# Minibinder mutants against DNA-3-methyladenine glycosylase II

The target was DNA-3-methyladenine glycosylase II from Ferrimicrobium.

Target sequence: MADFYRNYGLPRLYRDSFDPGRSGGHTEQDAFGFLVETLVYQQLSGSSARAILERLDAATGLRAETVAVLTPEELRRIGLSGPKIKTLDRLCRSVSAAQLSQLASLDDASVRAFIEGLYGFGSWSADMFLMFHLQRFDIWPVGDLAMRRSVQRHLSGSVPLLLPELIEHGEQYRPFRSLAAWYFWADDHAQA

Starting binder sequence: GKSPVLQRLEAMAKYDIPRTAKAALDALLDPDLSDEARQQVKDFVVRFFRENAGKIKRYGFEER

Computed backbone of the complex, before any changes:
Amino acid sequence: MADFYRNYGLPRLYRDSFDPGRSGGHTEQDAFGFLVETLVYQQLSGSSARAILERLDAATGLRAETVAVLTPEELRRIGLSGPKIKTLDRLCRSVSAAQLSQLASLDDASVRAFIEGLYGFGSWSADMFLMFHLQRFDIWPVGDLAMRRSVQRHLSGSVPLLLPELIEHGEQYRPFRSLAAWYFWADDHAQA
Amino acid sequence: GKSPVLQRLEAMAKYDIPRTAKAALDALLDPDLSDEARQQVKDFVVRFFRENAGKIKRYGFEER
């Protein structure tokens, strides 16, 4: 058990994607930029979200200081909804580079608590940050519709899967639930 | 040297990302896997996530 936590916490190997030459510059920019990407993707199709993210990146490099000075009108022209503009403003006011740089050193529960405490960020956003930005191995993203759809199909065909049943199903994959989630996501895509 | 499970995972990863993820999971949950092989599979999983997370992220993000 202790060795598992040490493995996902190994700074150099685990953090190679945050080094300037590998992640596009800066560790805090990568964490902040990932949160902005997550925000943009909330409840949108991938193609729509990608177009918006590309425009925002071109205007700002997804850096906190550059994002923070855009007006609501500029953000609307980029394609952000009113609720997302509010969330982005709150994000810029509520996180610091110091806080973001500390997240990789925290356990999953502490990272989850931090992300879920941000205005407009919930459990799905925390799961995405943990799984893809911090590359944590034991995340079971029950709020992800594609994963729920795939697990439902695998277990029950078309019979709806209740949230407690989905949560219980994930227990068999501990402490590597992220690998199982990857499988179910890819299986869902293949079943198109 | 490379354990047989690592060799299979590396070969499979070239062609089938979902099955590779499942096979790595099954190996890590196997109580009889040697400590050396288990560490090799853990190291593989870190590389595998790094190399493939963008593709899998598209499924998770873009198919919501």

All structures and effects on binding described here came from computation, and none was measured.

1. Leucine in place of Val45, in the binder's third helix, lowered predicted affinity. The valine had rested against the target's Phe137 and Leu179. The mutant could not be placed reliably on the target, so it was only a guess that the longer side chain crowded this patch. The starting design was retained.

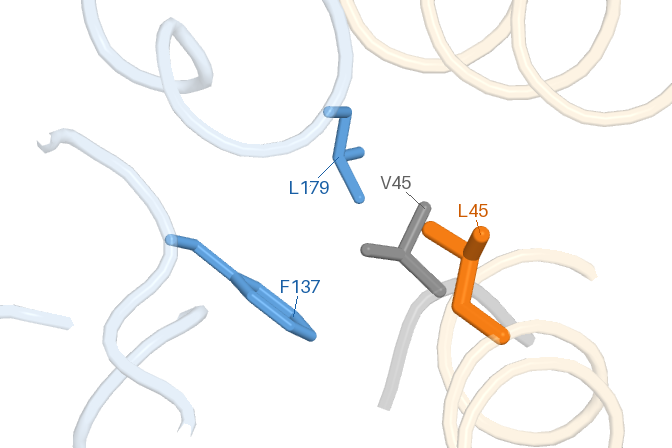
Leucine in place of Val45, with the old side chain in gray, the new one in orange, and target residues Phe137 and Leu179 in blue. Dashes in these pictures mark polar contacts in a single prediction; only those that persist from model to model count as bonds in the text.

2. A mutant with isoleucine in place of both Leu28 and Ala53, and histidine in place of Glu63, was expected to be a stronger binder. Ile28 stayed against the target's Phe176. Ala53 had only grazed the target, whereas the larger isoleucine packed against its Phe132 and Gln135. In the binder's tail, Glu63 had lacked a steady partner, but histidine lay against the target's His189, hydrogen-bonded to it, and made a backbone hydrogen bond to Arg149. The pose shifted, and although the new contacts plausibly helped, no single change could be credited. All three were carried forward.

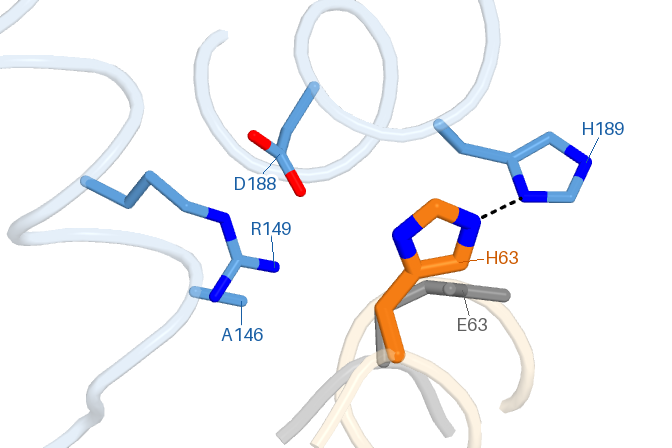
Histidine in place of Glu63, with target residues Ala146, Arg149, Asp188 and His189.

3. With leucine in place of Pro18 and isoleucine in place of Arg38, predicted affinity fell sharply. Pro18, in the second helix, had touched the target's Ala186, while Arg38 had made no lasting contact. No dependable pose emerged, so the contacts could not show which change did the damage. Neither was kept.

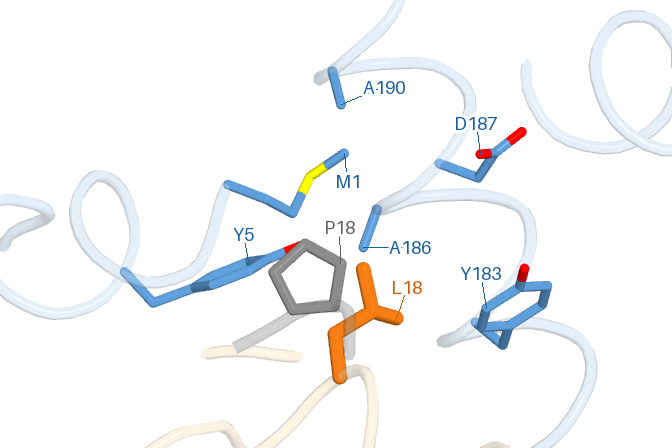
Leucine in place of Pro18, with target residues including Tyr183, Ala186 and Asp187.

4. Proline in place of Ile17, together with methionine in place of Phe61, raised predicted affinity greatly. Ile17 had had no steady partner, but proline met the target's Tyr14 and Trp182. Met61, late in the third helix, kept the phenylalanine's contacts with the target's Glu37, Thr38, Tyr41, Met128 and Phe132, and added Trp124. As the binder shifted, its Pro18 and Ala21 also reached Trp182, though His63 lost its hydrogen bond to His189. A flexible methionine may have suited the aromatic-lined pocket, and fuller burial of Trp182 may have helped, but the effects were not separated. This became the best design so far.

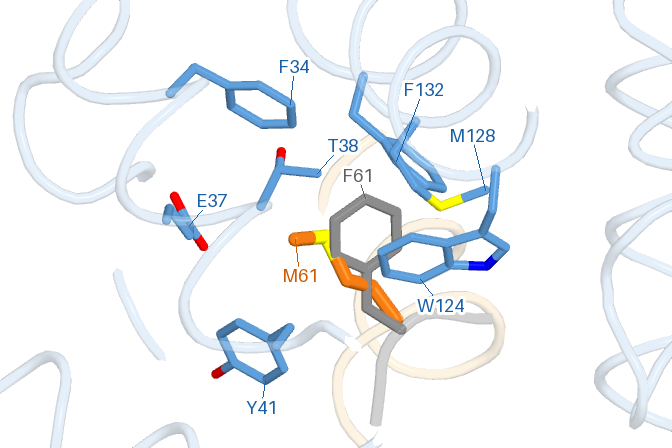
Methionine in place of Phe61, with the old binder laid onto the new pose and target residues including Tyr41, Trp124, Met128 and Phe132.

5. Tyrosine in place of Pro17 was predicted to be harmful. It still touched the target's Trp182 but gave up Tyr14. The pose moved, parting the binder's Pro18, Leu25 and Phe49 from the target's Trp182, Phe176 and Leu179, respectively. The compact proline probably let the second helix sit more snugly, and it stayed.

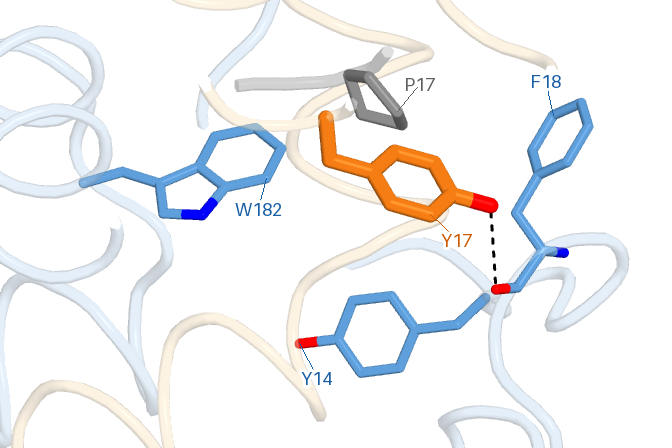
Tyrosine in place of Pro17, with target residues Tyr14, Phe18 and Trp182.

6. Leucine in place of Met61 and methionine in place of Glu62 gave what was expected to be a much weaker binder. In the shifted pose, branched Leu61 missed the target's Thr38 and Phe132. Met62 stayed against the target's Tyr41 and removed a like-charge encounter with Glu37, but it also forfeited the salt bridge to Arg50. Either poorer pocket filling or the lost charge pair could have mattered. Both changes were dropped.

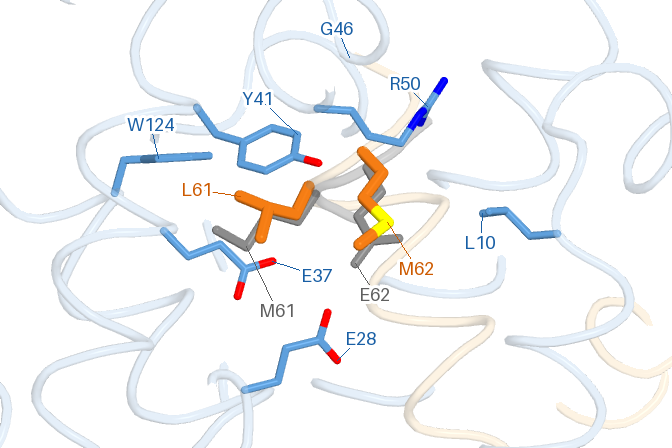
Leucine in place of Met61 and methionine in place of Glu62, with target residues including Glu37, Tyr41, Arg50 and Trp124.

7. Glycine in place of Lys22, glutamate in place of Ile56 and arginine in place of Glu62 were together predicted to be very harmful. Lys22 had lain on the target's Tyr183, Ile56 had sat among its Phe132, Trp182 and Trp185, and Glu62 had paired with its Arg50. The mutant had no trustworthy pose to inspect. Glycine can loosen a helix, a carboxylate is costly to bury among aromatic rings, and arginine could repel Arg50, so any of the three might have contributed. None was retained.

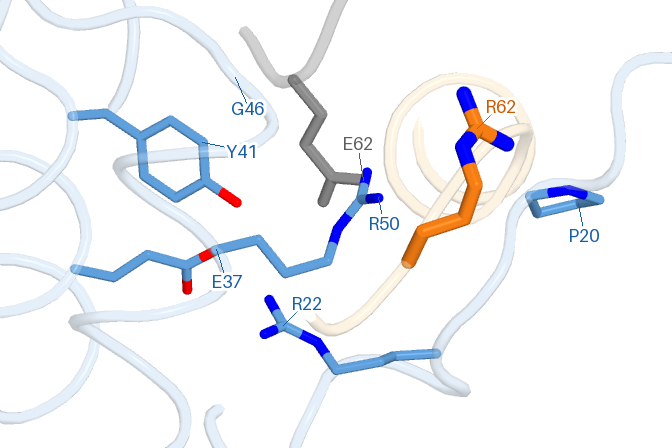
Arginine in place of Glu62, with the mutant laid onto the earlier design's pose and target residues including Glu37, Tyr41 and Arg50.

8. With aspartate in place of Lys55, in the third helix, predicted affinity rose. The lysine had leaned on the target's Pro20, whereas aspartate found no regular partner. The pose shifted, and the binder's Tyr59 and His63 came away from the target's Trp182 and His189, respectively. These losses did not explain the improvement. The change was carried forward.

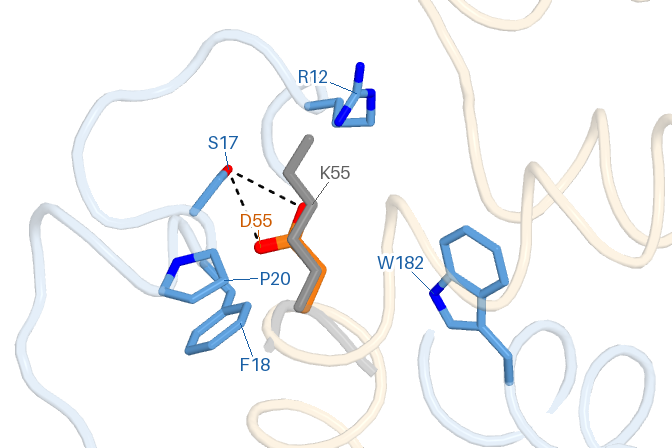
Aspartate in place of Lys55, with target residues including Arg12, Pro20 and Trp182.

9. Valine in place of Gly60 made predicted affinity fall steeply. Glycine had only brushed the target's Met128, Asp144 and Trp185, while valine pressed against Met128, Phe132 and Trp185. However, the binder moved, and Pro18, Lys22 and Leu25 in its second helix each lost a contact. The added bulk seemed to act as a wedge, gaining local packing at the expense of the wider fit. Glycine remained.

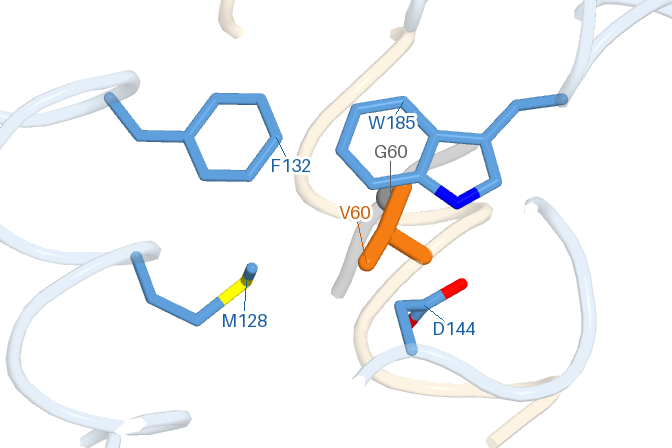
Valine in place of Gly60, with target residues Met128, Phe132, Asp144 and Trp185.

10. Leucine in place of Ile28, restoring the starting residue, and glutamine in place of Leu29 were jointly predicted to be helpful. Either side chain at position 28 touched the target's Phe176. Leu29 had scarcely reached the target's Gln172, but glutamine packed against it and hydrogen-bonded to its backbone. The pose also shifted, returning the binder's Tyr59 to Trp182. The new hydrogen bond was a plausible cause, though it was not tested alone. Both changes entered the best design so far.

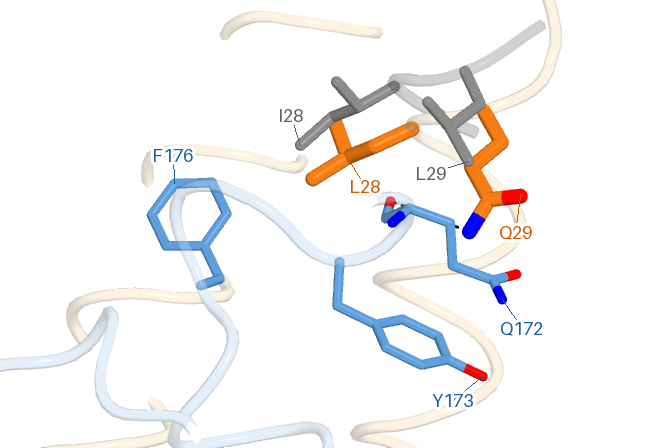
Glutamine in place of Leu29 and leucine in place of Ile28, with target residues Gln172, Tyr173 and Phe176.

11. Leucine in place of Val45 was expected to make a stronger binder. Both side chains touched the target's Phe176 and Leu179, and the binder's Tyr59 slipped off Trp182, so no new partner accounted for the gain. The same change had been predicted to be harmful in the first mutant, when the valine had faced Phe137 and Leu179. The intervening changes and shifts in pose may have opened room that leucine filled better. This time it was kept.

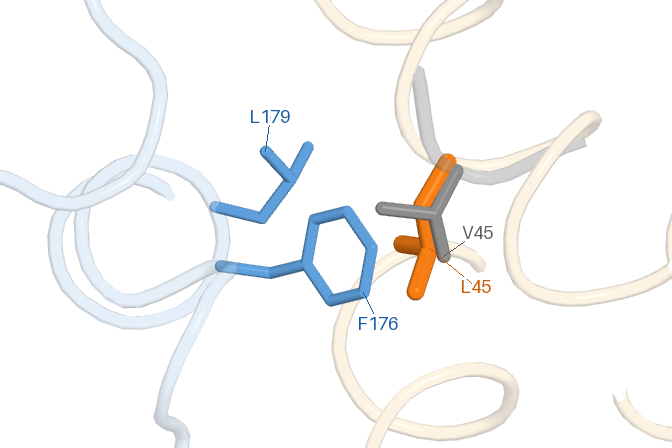
Leucine in place of Val45, with target residues Phe176 and Leu179.

12. Glutamine in place of Tyr59 left predicted affinity about level. Tyrosine had covered the target's Trp185, Ala186 and His189. Glutamine lost Trp185 but kept the others, adding a hydrogen bond to Trp182 and a backbone hydrogen bond to His189. Elsewhere, the binder's Met61 gained packing, while its Arg64 lost a salt bridge with the target's Asp144. Gains and losses apparently cancelled, and tyrosine stayed.

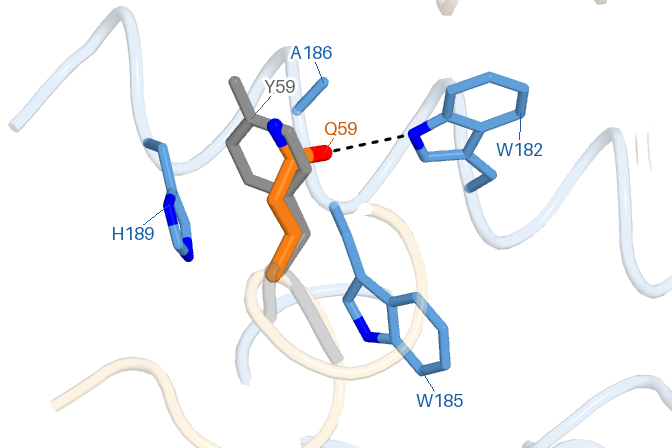
Glutamine in place of Tyr59, with target residues Trp182, Trp185, Ala186 and His189.

13. A mutant with tryptophan in place of Gln39 and phenylalanine in place of Ile56 was expected to be a far weaker binder. Trp39 reached the target's Arg6 and Leu10, where glutamine had made no steady contact. Phe56 kept the isoleucine's aromatic partners and extended to the target's Met131 and Ser178, while the binder's Phe49 lost Met131 and Arg136. The new ring may have crowded Phe49, although Trp39 could also have been responsible. Both changes were discarded.

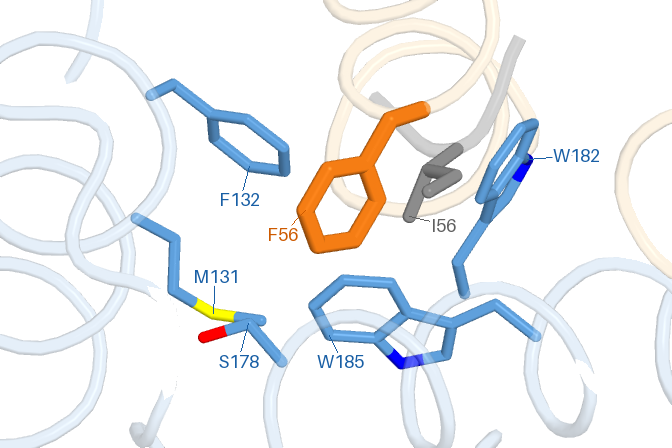
Phenylalanine in place of Ile56, with target residues Met131, Phe132, Ser178, Trp182 and Trp185.

14. Tyrosine in place of Lys57 was predicted to be harmless, with no clear benefit. Lysine had touched the target's Phe132 and formed a salt bridge with its Glu37. Tyrosine kept Phe132, hydrogen-bonded to Glu37 and reached Phe34. The extra packing and hydrogen bond seemed a roughly even trade for the charge pair, and Lys57 was retained.

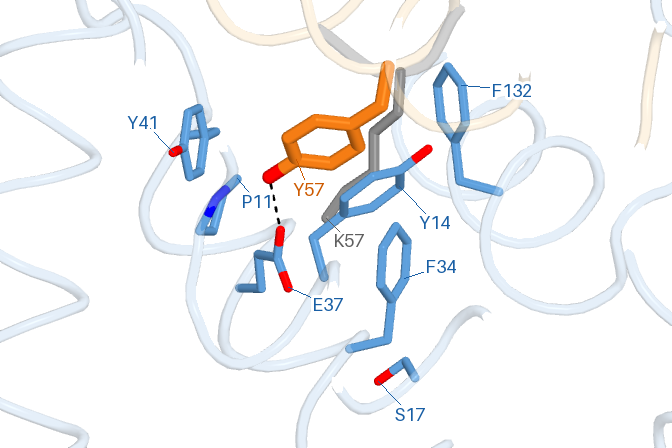
Tyrosine in place of Lys57, with target residues including Phe34, Glu37 and Phe132.

15. With tryptophan in place of both Leu25 and Asp55, and asparagine in place of Met61, predicted affinity fell a long way. Leu25 had nestled among the target's Tyr173, Phe176, Leu179 and Ala180. Asp55 had by now acquired a hydrogen bond to the target's Trp182, and Met61 had occupied the aromatic-lined pocket. The mutant's placement was too uncertain to interpret, but excess bulk at 25 or 55 and a short polar group at 61 were all possible causes. The best design so far stood.

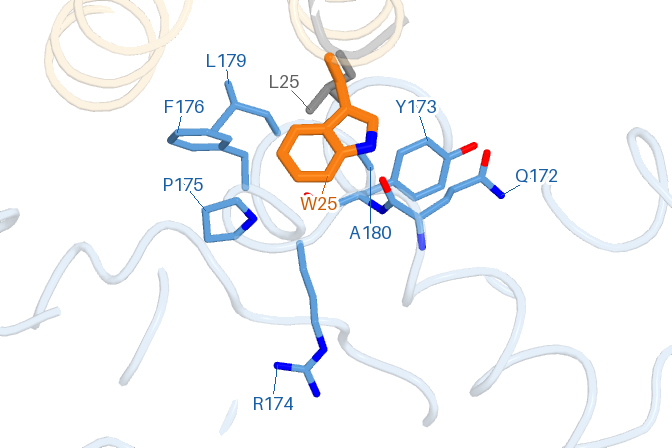
Tryptophan in place of Leu25, with the mutant laid onto the earlier design's pose and target residues including Tyr173, Phe176, Leu179 and Ala180.

16. Tyrosine in place of Leu25 was predicted to be very harmful. It kept the leucine's partners and even hydrogen-bonded to the target's backbone at Phe176 and Ala180. Although the third helix gained some packing, the binder's Ala21, Lys22 and Leu28 lost the target's Trp182, Tyr173 and Phe176, respectively. The ring was probably too large, holding its neighbours off the surface. Leucine stayed.

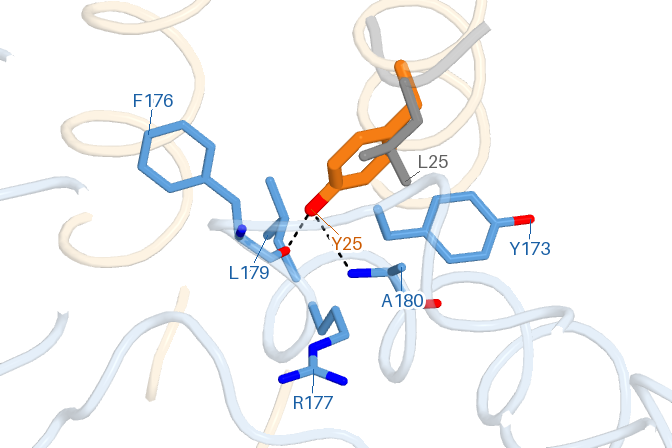
Tyrosine in place of Leu25, with target residues including Tyr173, Phe176, Leu179 and Ala180.

17. Methionine in place of Asn52 and tyrosine in place of Met61 were expected to give a much weaker binder. Asn52 had rested on the target's Trp182, and Met61 among its Tyr41, Trp124, Met128 and Phe132. No reliable complex was obtained. A rigid ring with a hydroxyl may have suited that pocket poorly, but an effect of Met52 could not be excluded. Neither change was adopted.

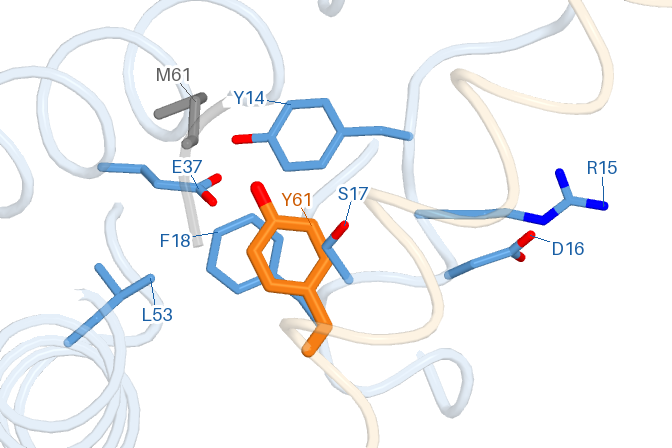
Tyrosine in place of Met61, with the mutant laid onto the earlier design's pose and target residues including Tyr14, Phe18 and Glu37.

18. Leucine in place of Tyr59 made little difference to predicted affinity. Like glutamine, it kept the target's Ala186 and His189 and lost Trp185, suggesting that this position did not need an aromatic ring. Tyrosine was retained.

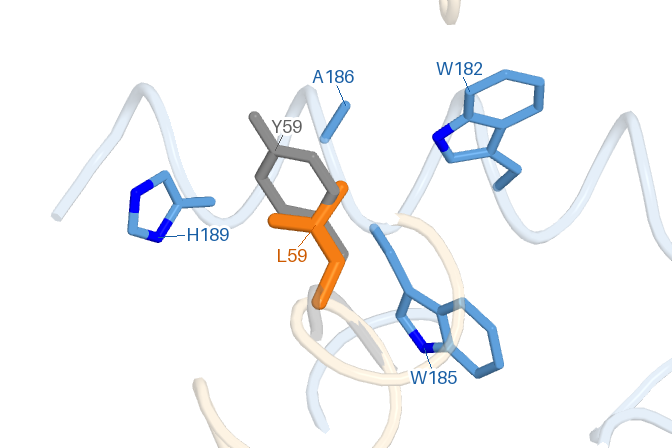
Leucine in place of Tyr59, with target residues Trp182, Trp185, Ala186 and His189.

The best design overall was mutant 11, which had a confidently modelled interface and was expected to be a far stronger binder than the start. It differed from the start by Pro17, Gln29, Leu45, Ile53, Asp55, Met61 and His63.

Final binder sequence: GKSPVLQRLEAMAKYDPPRTAKAALDALQDPDLSDEARQQVKDFLVRFFRENIGDIKRYGMEHR

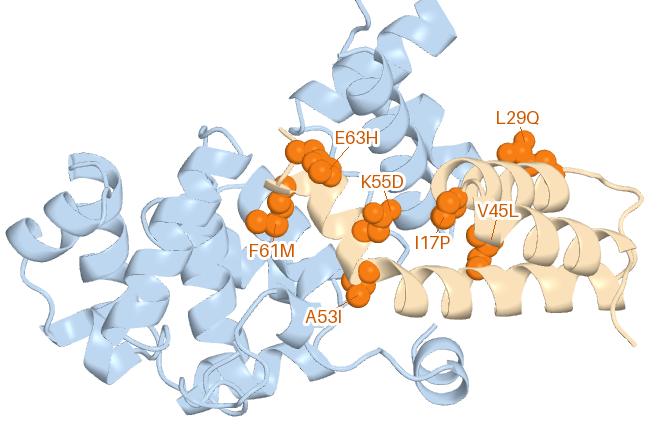
The whole final complex, with the target in pale blue, the binder in pale orange, and side chains that differ from the start as orange spheres.

The predictions favored a binder that laid two helices across the target's aromatic surface, using closely fitted nonpolar side chains. In the second helix, that meant compact Pro17, Pro18 and Ala21 around the target's Trp182, and Leu25 among its Tyr173, Phe176, Leu179 and Ala180. In the third, it meant Leu45 on the target's Phe176 and Leu179, Phe49 against its Met131 and Phe137, Ile53 and Ile56 on its Phe132, and flexible Met61 in the pocket lined by its Tyr41 and Trp124. Around this core, the best design paired Gln29, Asp55, Lys57 and Arg64 with the target's Gln172, Trp182, Glu37 and Asp144, respectively. Several of these residues were never varied alone. Binder position 59 tolerated glutamine or leucine, and position 57 tolerated tyrosine.

The predictions disfavored tyrosine at binder positions 17 and 25, and valine in place of Gly60. Mutants that replaced Pro18, Ile56, Met61 or Glu62 also fared badly, though always alongside other changes. Extra local contacts tended not to pay when the second helix lost its own, and the preferred size at position 45 depended on the rest of the design.